The target is a bacterial ammonia monooxygenase, with this sequence: MKLRRWGDRAGEREGLTFWCPGCQGPHAVTTRGPGAWTFNGDLDAPVFSPSVLVQAEYPDGRRVCHSFVGMGGAPAGHIVFLSDCTHALAGQTVPLPDWPGT

Our starting binder is this nanobody, numbered sequentially along its chain: QVQLVETGGGLVQPGGSLRLSCAASGFNEDDYFYGWARQVPGKGLEWVSYIVDDIIDQYQSSVKGRFTISRDNAKSTVYLQMNSLKPEDTAVYYCARGGPEEPPSGHGGQVIYWGQGTQVTVSS

This is the structural model for those sequences.
């Protein structure tokens, strides 16, 4: 399973989470509510629009993961990492993995 | 002001236990996940564990079976129970929270906030 549901407690936002192989951790998109991404509805071959930008102020420096899932040169169900990523998969396209333990 | 404050670190003998706490304040109630990362001396920062929706609790292979992540939403607190501690677990442990960008930018960003860290030292 590539995607897991996410929803806030107020019921105003919801979306999906996926495992990022570049960051070795979870990323999320909102699919309903303010700032929502479009989602093709395919849990096995997801496509999100627009790009997913994750910015983190780590204790040892700023980290960036900037990606497209299923677009921007990536096939549906794949993730492409843009060159501004600060991790080792910058510039690469890989299959979006299943969540560990599913 | 958003804030994550870690407590519960300290010096412990091998085989001992510690419970880390991460108190979150100033955030909206909508979050994507909480997690713990550590910086081991001589290594970069690495994820240890994360929790999503109280359903997904994942662990780095080296801590699986020894560490347990949990959250208490009423207290806005995340815990890391660390048992059977080993010298290689010596690190600064940081709490992390992933959430939507506030205010929304229209580009669908995610921001990860980190605490200041708490030192865990496992030594005889």
């Amino acid at each position: 399973m590539k995607l897991r549901r996410w929803g806030d407690r107020a019921g105003e936002r919801e979306g999906l989470t996926f495992w990022c192989p570049g960051c070795q951790g979870p990323h999320a998109v909102t699919t309903r509510g303010p700032g929502a991404w479009t989602f093709n509805g395919d849990l096995d071959a997801p496509v999100f629009s627009p790009s997913v930008l994750v910015q983190a102020e780590y204790p040892d420096g700023r980290r960036v993961c900037h990606s497209f899932v299923g677009m921007g040169g990536a096939p549906a169900g794949h993730i492409v990492f843009l060159s501004d990523c600060t991790h080792a998969l910058a510039g690469q396209t890989v299959p979006l993995p299943d969540w560990p333990g599913t | 002001q958003v804030q994550l404050v870690e407590t519960g670190g300290g010096l412990v003998q091998p085989g001992g236990s510690l419970r880390l706490s991460c108190a979150a304040s100033g955030f909206n109630e909508d979050d994507y996940f909480y997690g713990w990362a550590r910086q081991v001396p001589g290594k970069g920062l690495e994820w240890v564990s994360y929790i999503v929706d109280d359903i997904i609790d994942q662990y780095q292979s080296s801590v699986k079976g020894r560490f347990t992540i949990s959250r208490d939403n009423a207290k806005s607190t995340v815990y890391l129970q660390m048992n059977s501690l080993k010298p290689e677990d010596t690190a600064v442990y940081y709490c992390a929270r992933g959430g939507p960008e506030e205010p929304p930018s229209g580009h669908g960003g995610q921001v990860i906030y980190w605490g200041q860290g708490t030192q865990v030292t496992v030594s005889s």

Every structure and outcome here is a computed prediction, and no binding has been measured.

## Mutant 1: I56F/Q110Y

In the starting design, our current lead, Ile56 in CDR2 rests on target Arg4, and Gln110 in CDR3 on target Val54. Against that lead, I56F/Q110Y loses on predicted affinity. The mutant cannot be placed on the target with confidence. Perhaps an aromatic ring is too bulky, but we can't tell at which site.

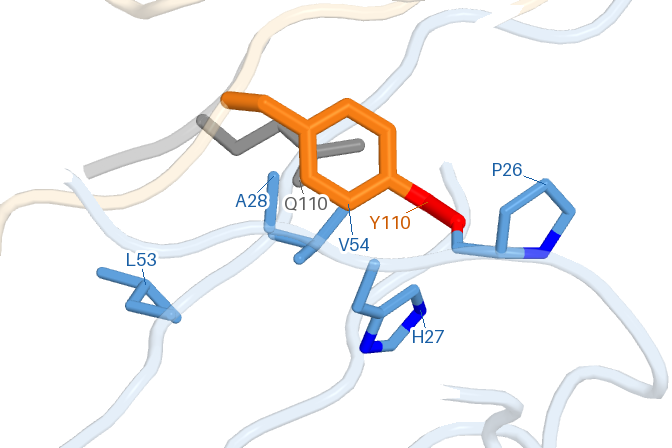
Binder swap Q110Y, old side chain in gray and new in orange, is shown with target His27, Ala28 and Val54 in blue. In every panel, a dashed line is a polar contact in that particular model; the description keeps to bonds found in a majority of the models.

## Mutant 2: Y32W/I112Y

Binder Tyr32, in CDR1, touches target Trp6 and Ala28, while Ile112, in CDR3, touches target Ala56. Grafting Y32W/I112Y onto the current lead leaves its modelled grip about the same, so we keep the lead. The tryptophan has the same partners, the tyrosine adds target Tyr58, and binder Glu29 gains a salt bridge to target Arg9. Larger rings apparently fit here without a net benefit.

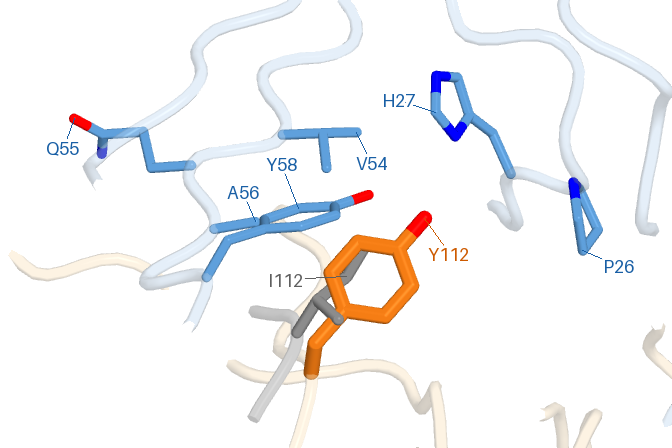
Binder swap I112Y appears with target Val54, Ala56 and Tyr58.

## Mutant 3: F33T/Y50H

Binder Phe33 in CDR1 and Tyr50 in CDR2 both lie against target Pro26, and Tyr50 also meets target Trp19 and Trp99. With F33T/Y50H, predicted binding goes down. No reliable complex emerges, plausibly because smaller, more polar side chains cover this hydrophobic patch poorly.

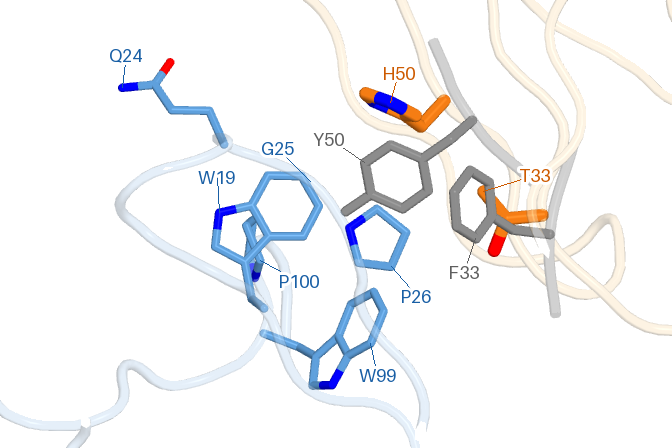
Binder swaps F33T/Y50H are drawn with target Trp19, Pro26 and Trp99.

## Mutant 4: Y50E/G109W/Q110F

Binder Tyr50 covers that same patch, Gly109 in CDR3 grazes target Trp37 and Leu53, and Gln110 meets target Val54. The computed outcome for Y50E/G109W/Q110F, compared with the current lead, is a loss. The binding mode becomes uncertain. A charge on the hydrophobic patch could be responsible, as could crowding in CDR3.

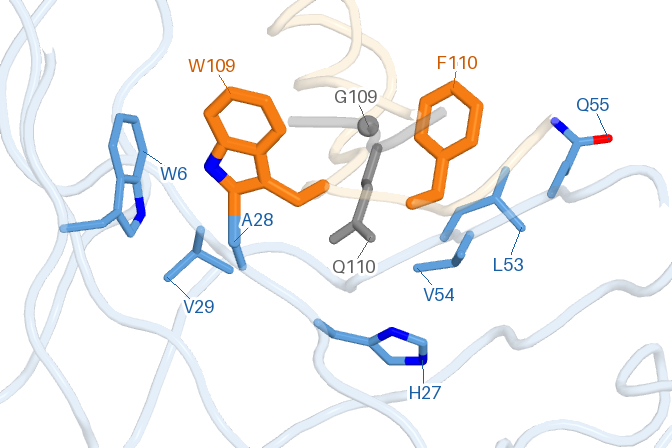
Binder swaps G109W/Q110F are shown with target His27, Leu53 and Val54.

## Mutant 5: Q110K/I112Y

Binder Gln110 and Ile112 sit along one target strand, on Val54 and Ala56. What Q110K/I112Y does, basically, is leave predicted binding as it was, and the lead stays. Lys110 keeps Val54 and hydrogen-bonds to the backbone of target Pro26, Tyr112 again adds target Tyr58, and binder Leu45 gains a backbone hydrogen bond to target Arg63. Position 110 seems to accept a polar tip.

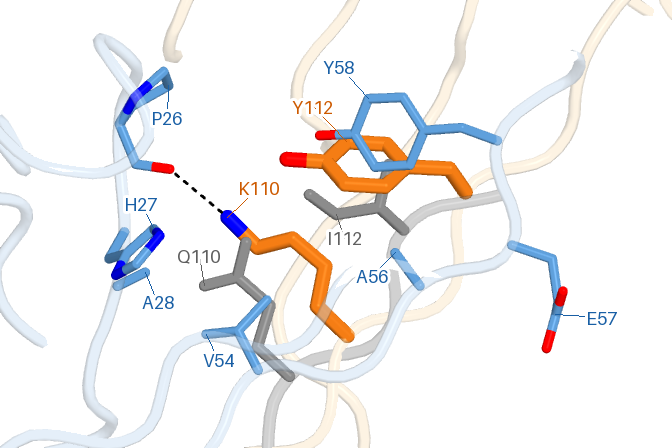
Binder swaps Q110K/I112Y appear with target Pro26, Val54 and Tyr58.

## Mutant 6: P100T/I112L

In the binder's CDR3, Pro100 leans on target Arg13 and Ile112 on target Ala56. Against the current lead, P100T/I112L loses on modelled affinity. We get no trustworthy contacts to read. Proline restricts the backbone, so removing it may loosen the loop, though the leucine could also contribute.

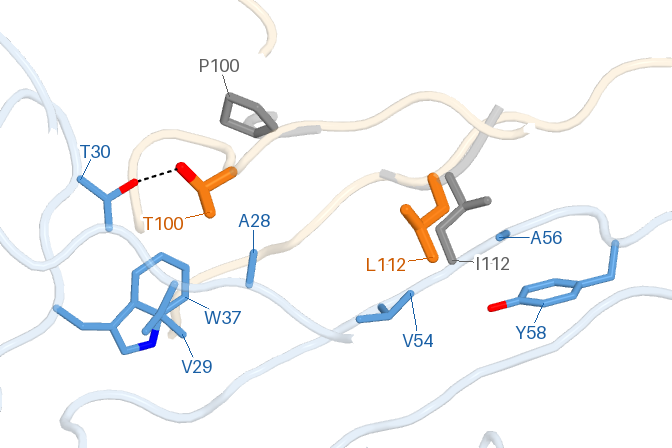
Binder swaps P100T/I112L are drawn with target Ala28, Thr30 and Ala56.

## Mutant 7: D30E/Q110N

Binder Asp30, in CDR1, touches target Asp8, and Gln110 touches target Val54. Adding D30E/Q110N leaves the predicted grip essentially unchanged, so neither swap is kept here. The shorter Asn110 retains Val54, adds target His27 and hydrogen-bonds to the backbone of target Ala28. Glu30, however, brings its negative charge near Asp8, so the effects may cancel.

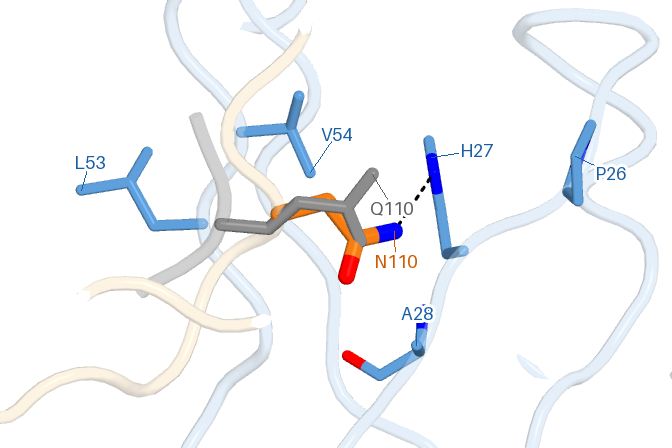
Binder swap Q110N is shown with target His27, Ala28 and Val54.

## Mutant 8: D30L/Q110M/I112K

Binder Asp30, Gln110 and Ile112 contact target Asp8, Val54 and Ala56, respectively. What happens to computed binding with D30L/Q110M/I112K is that it goes down. The nanobody finds no convincing placement. Methionine lacks a hydrogen-bond donor in its side chain, and lysine brings charge to a nonpolar contact; either might hurt, as might the leucine.

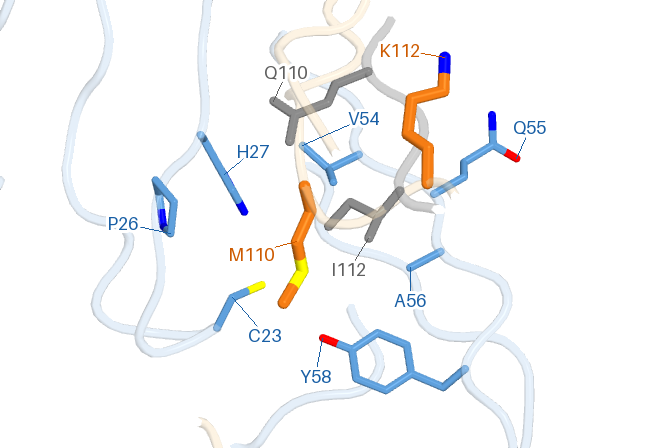
Binder swaps Q110M/I112K, laid onto the earlier design's pose, appear with target Val54, Ala56 and Tyr58.

## Mutant 9: F33W/I55G/Q110N

Binder Phe33 sits on target Pro26, Ile55 in CDR2 just brushes target Arg4, and Gln110 meets target Val54. The predicted outcome for F33W/I55G/Q110N is a gain, and this becomes the current lead.

Trp33 stays on Pro26, while Gly55 has no lasting contact. Asn110 keeps Val54, hydrogen-bonds to the backbone of target Ala28 and pairs backbone to backbone with target Leu53. Binder Glu29 and Asp31 also engage the target around Gly7 and Asp8. Since Q110N only tied alongside D30E, the broader ring or the flexible glycine may be helping, but no swap is isolated.

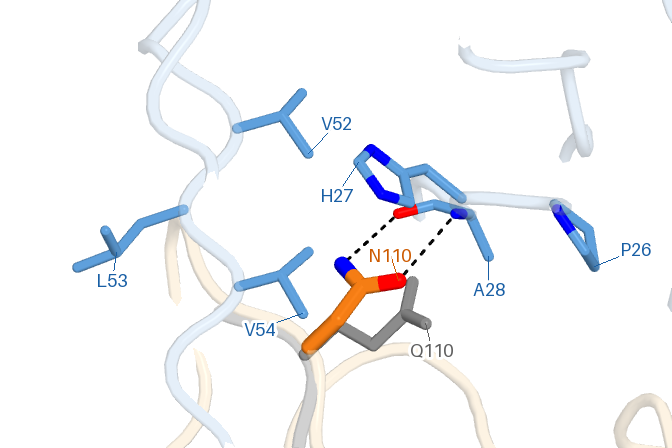
Binder swap Q110N is drawn with target Ala28, Leu53 and Val54.

## Mutant 10: D57T/E102Y

Binder Asp57, in CDR2, has no stable partner on the target, while Glu102, in CDR3, forms a salt bridge with target Arg13. What D57T/E102Y does is boost predicted binding, so both swaps carry forward. Tyr102 lies against Arg13 and hydrogen-bonds to target Glu12; Thr57 remains unengaged. Binder Asp54 now reaches target Arg4, and binder Pro104 reaches target Pro34 and Gly35. A neutral, polar ring may suit these adjacent opposite charges better than an acid does.

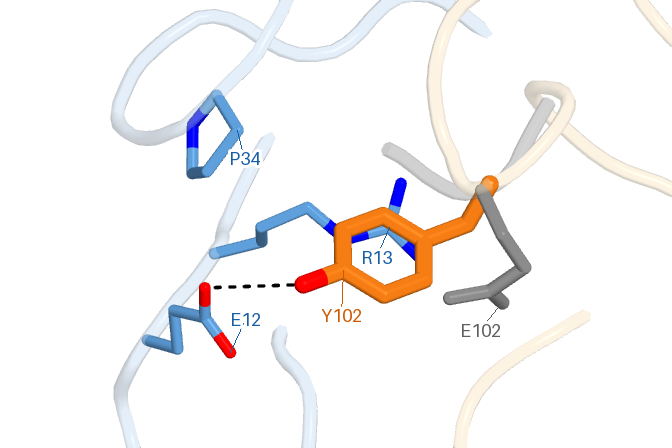
Binder swap E102Y is shown with target Glu12, Arg13 and Pro34.

## Mutant 11: Y102D/G108N

Binder Tyr102 holds target Glu12 and Arg13, and Gly108, also in CDR3, shares a backbone hydrogen bond with target Leu53. Against the current lead, Y102D/G108N loses on expected affinity. Asp102 forms a salt bridge with Arg13, but binder Glu29 loses its own, and the Glu12 bond disappears. Asn108 trades the Leu53 bond for contact with target Trp37. Either exchange could explain the loss.

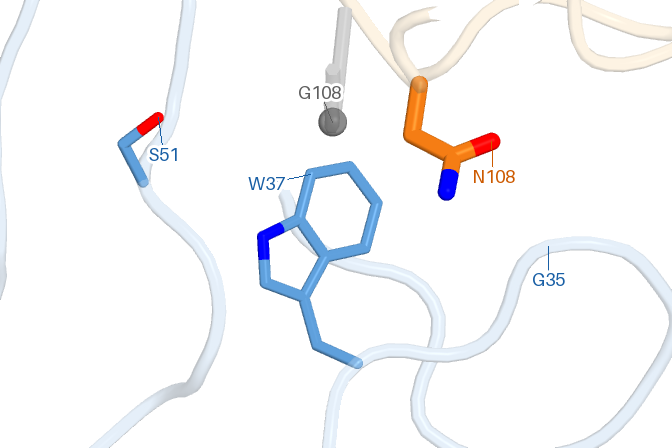
Binder swap G108N appears with target Gly35, Trp37 and Ser51.

## Mutant 12: D53E/P100N

Binder Asp53, in CDR2, touches target Trp6, and binder Pro100 now nestles against target Trp6, Ala28 and Val29. Grafting D53E/P100N onto the current lead greatly loosens its modelled grip. Glu53 adds a hydrogen bond to the backbone of target Gly7, and Asn100 makes one to target Thr30. But the proline's packing is gone, and binder Tyr32 and Pro104 lose their links to target Arg13 and Pro34. The new bonds probably cannot replace that nonpolar fit.

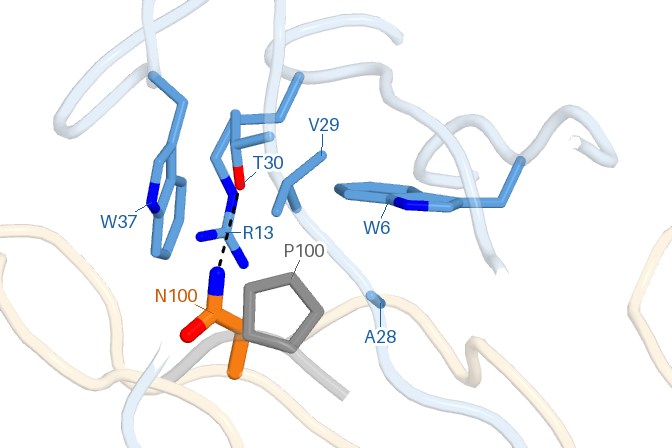
Binder swap P100N is drawn with target Trp6, Ala28 and Thr30.

## Mutant 13: D31S/G109Y/I112D

Binder Asp31, in CDR1, touches target Gly7, Gly109 skims target Trp37 and Leu53, and Ile112 lies on target Ala56 and Tyr58. With D31S/G109Y/I112D, predicted binding goes down sharply. No dependable arrangement emerges, so we can only suspect a ring crowding the glycine's space or an acid facing a hydrophobic surface.

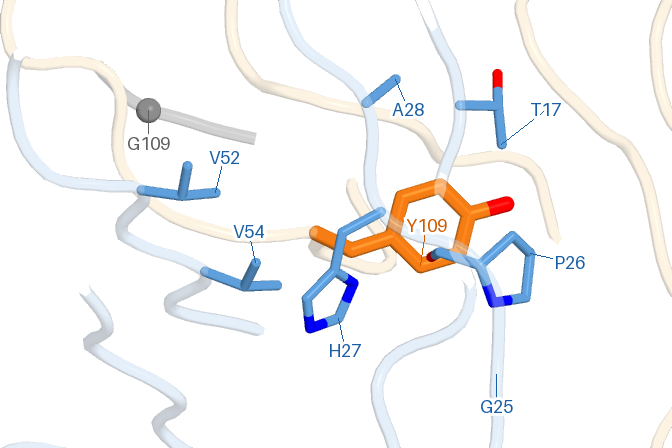
Binder swap G109Y, laid onto the earlier design's pose, appears with target His27, Val52 and Val54.

## Mutant 14: G109L/N110F

Binder Gly109 lightly contacts target Trp37 and Leu53, while Asn110 bonds to the backbones of target Ala28 and Leu53 and touches Val54. The computed outcome for G109L/N110F, relative to the current lead, is a large loss. Leu109 presses on Leu53, and Phe110 covers target His27, Ala28 and Val54. The Leu53 bond survives, but the Ala28 bond goes, as does packing on target Arg4, Val29 and Gly35. The added bulk may unseat neighbouring parts of the binder.

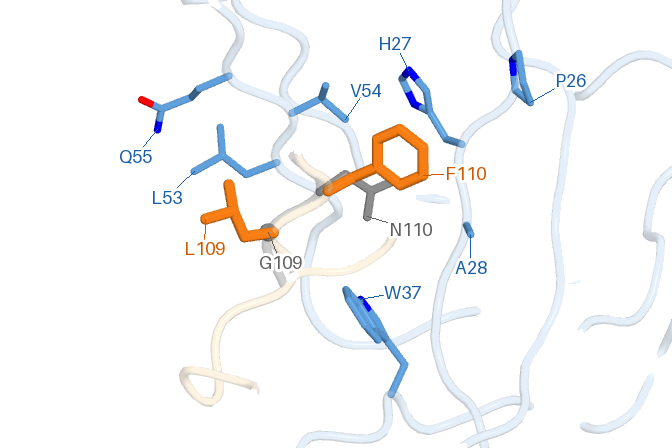
Binder swaps G109L/N110F are shown with target Ala28, Leu53 and Val54.

## Mutant 15: W33Y/Y102W

Binder Trp33 rests on target Pro26, and Tyr102 engages target Glu12 and Arg13. What W33Y/Y102W does is reduce predicted binding by a wide margin. Tyr33 adds a hydrogen bond to Pro26's backbone, while Trp102 touches target Arg13 and Pro34 but drops Glu12. Binder Glu29 and Asp30 lose their salt bridges to target Arg13 and Arg9, and binder Arg71 comes near Arg9. That disturbed polar network may be the cost.

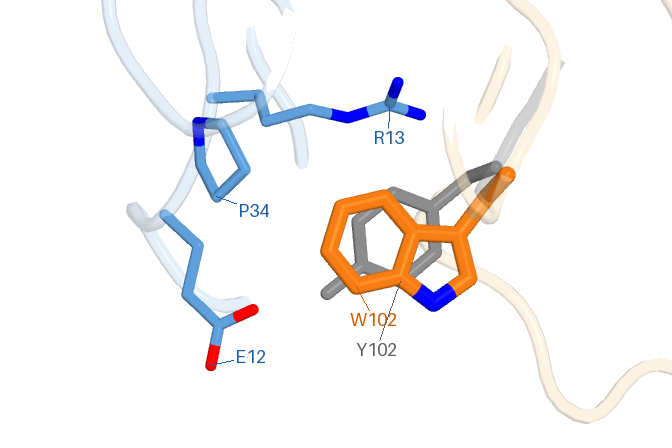
Binder swap Y102W appears with target Glu12, Arg13 and Pro34.

## Mutant 16: D30N/D53N

Binder Asp30 has a salt bridge to target Arg9, and Asp53 lies against target Trp6. Against the current lead, D30N/D53N ties on predicted affinity and is not kept. Asn30 shifts to target Asp8, and Asn53 keeps Trp6 while bonding to the backbone of target Arg5. Binder Glu29 loses both its repulsion from Asp8 and its bridge to target Arg13, so the changes may balance.

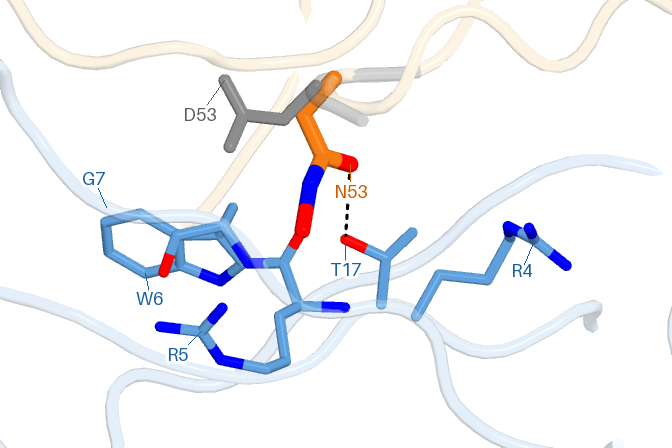
Binder swap D53N is drawn with target Arg5, Trp6 and Gly7.

## Mutant 17: Y50E/G108A

Binder Tyr50 covers target Trp19, Gly25 and Pro26 and bonds to the backbone of target Gln24; Gly108 pairs with target Leu53. Putting Y50E/G108A into the current lead severely weakens its predicted grip. The complex can no longer be modelled with confidence. Glutamate is probably a poor substitute for the ring, and even a methyl group at 108 may disturb the backbone pairing.

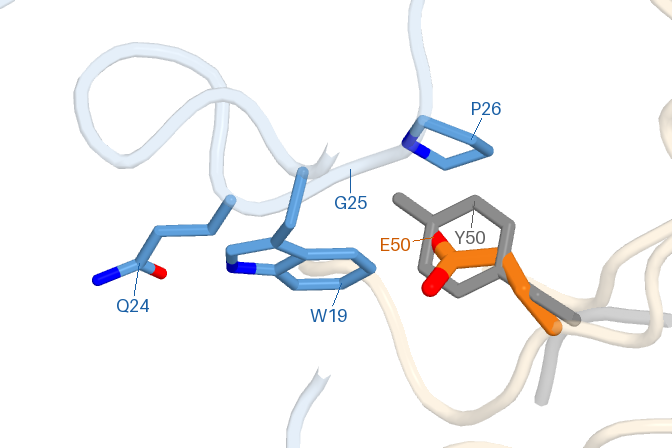
Binder swap Y50E is shown with target Trp19, Gln24 and Pro26.

## Mutant 18: D30E/V52D

Binder Asp30 pairs with target Arg9, and Val52, in CDR2, touches target Trp99. With D30E/V52D, computed binding goes up, and this becomes the current lead. Glu30 has no persistent contact, and Asp52 only grazes target Arg4. Binder Trp47 gains target Trp19 and Gln24, binder Asp31 replaces Tyr32 on target Trp6, and binder Glu29 escapes the like charge of target Asp8. The swapped residues' own contacts don't explain the gain; the interface may be settling differently.

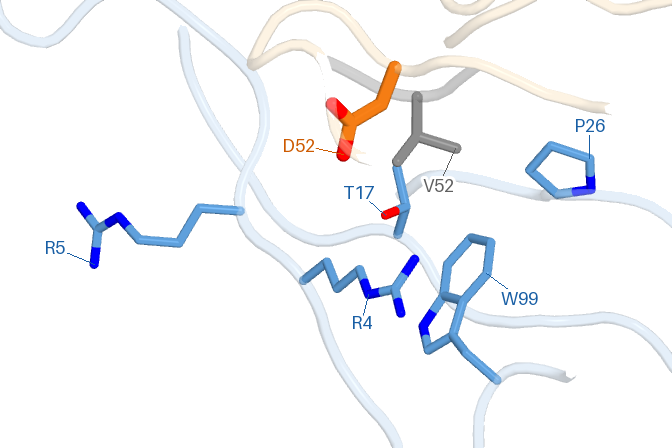
Binder swap V52D appears with target Arg4, Pro26 and Trp99.

## What this target wants

The best design overall is mutant 18, which carries D30E/F33W/V52D/I55G/D57T/E102Y/Q110N and is predicted to bind far better than the start, with a confidently modelled interface.

Its sequence is: QVQLVETGGGLVQPGGSLRLSCAASGFNEEDYWYGWARQVPGKGLEWVSYIDDDGITQYQSSVKGRFTISRDNAKSTVYLQMNSLKPEDTAVYYCARGGPEYPPSGHGGNVIYWGQGTQVTVSS

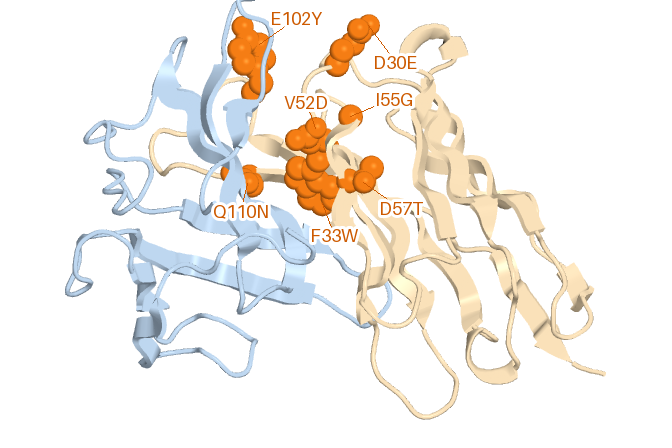
The whole final complex shows the target in pale blue, the binder in pale orange and the side chains that differ from the start as orange spheres.

Because the swaps come in groups, preferences at single positions are inferences. The predictions favor aromatic cover around target Trp19 and Pro26, from binder Trp33, Trp47 and Tyr50. Around target Tyr58 and Pro59, they favor hydrophobic contact from the binder's Ile112 and its framework residues Leu45, Tyr94 and Trp114. Tyrosine also seems tolerated at 112.

In CDR3, they favor a rigid Pro100 against target Trp6 and Ala28, Tyr102 at target Glu12 and Arg13, and Pro104 on target Pro34 and Gly35. Glycines at 108 and 109 and a small, polar Asn110 appear to let the loop hydrogen-bond to the target's backbone at Leu53 and Ala28. Acids complete the interface, with binder Glu29 and Asp31 bridging to target Arg13, and binder Asp53 meeting target Trp6 and Gly7.

The predictions disfavor mutants that replace binder Tyr50 or Pro100, enlarge either of those glycines, put a large hydrophobic side chain at 110 or place a charge at 112. And an extra contact is not enough on its own: several mutants gain one and still tie or lose, so look at what the rest of the interface gives up.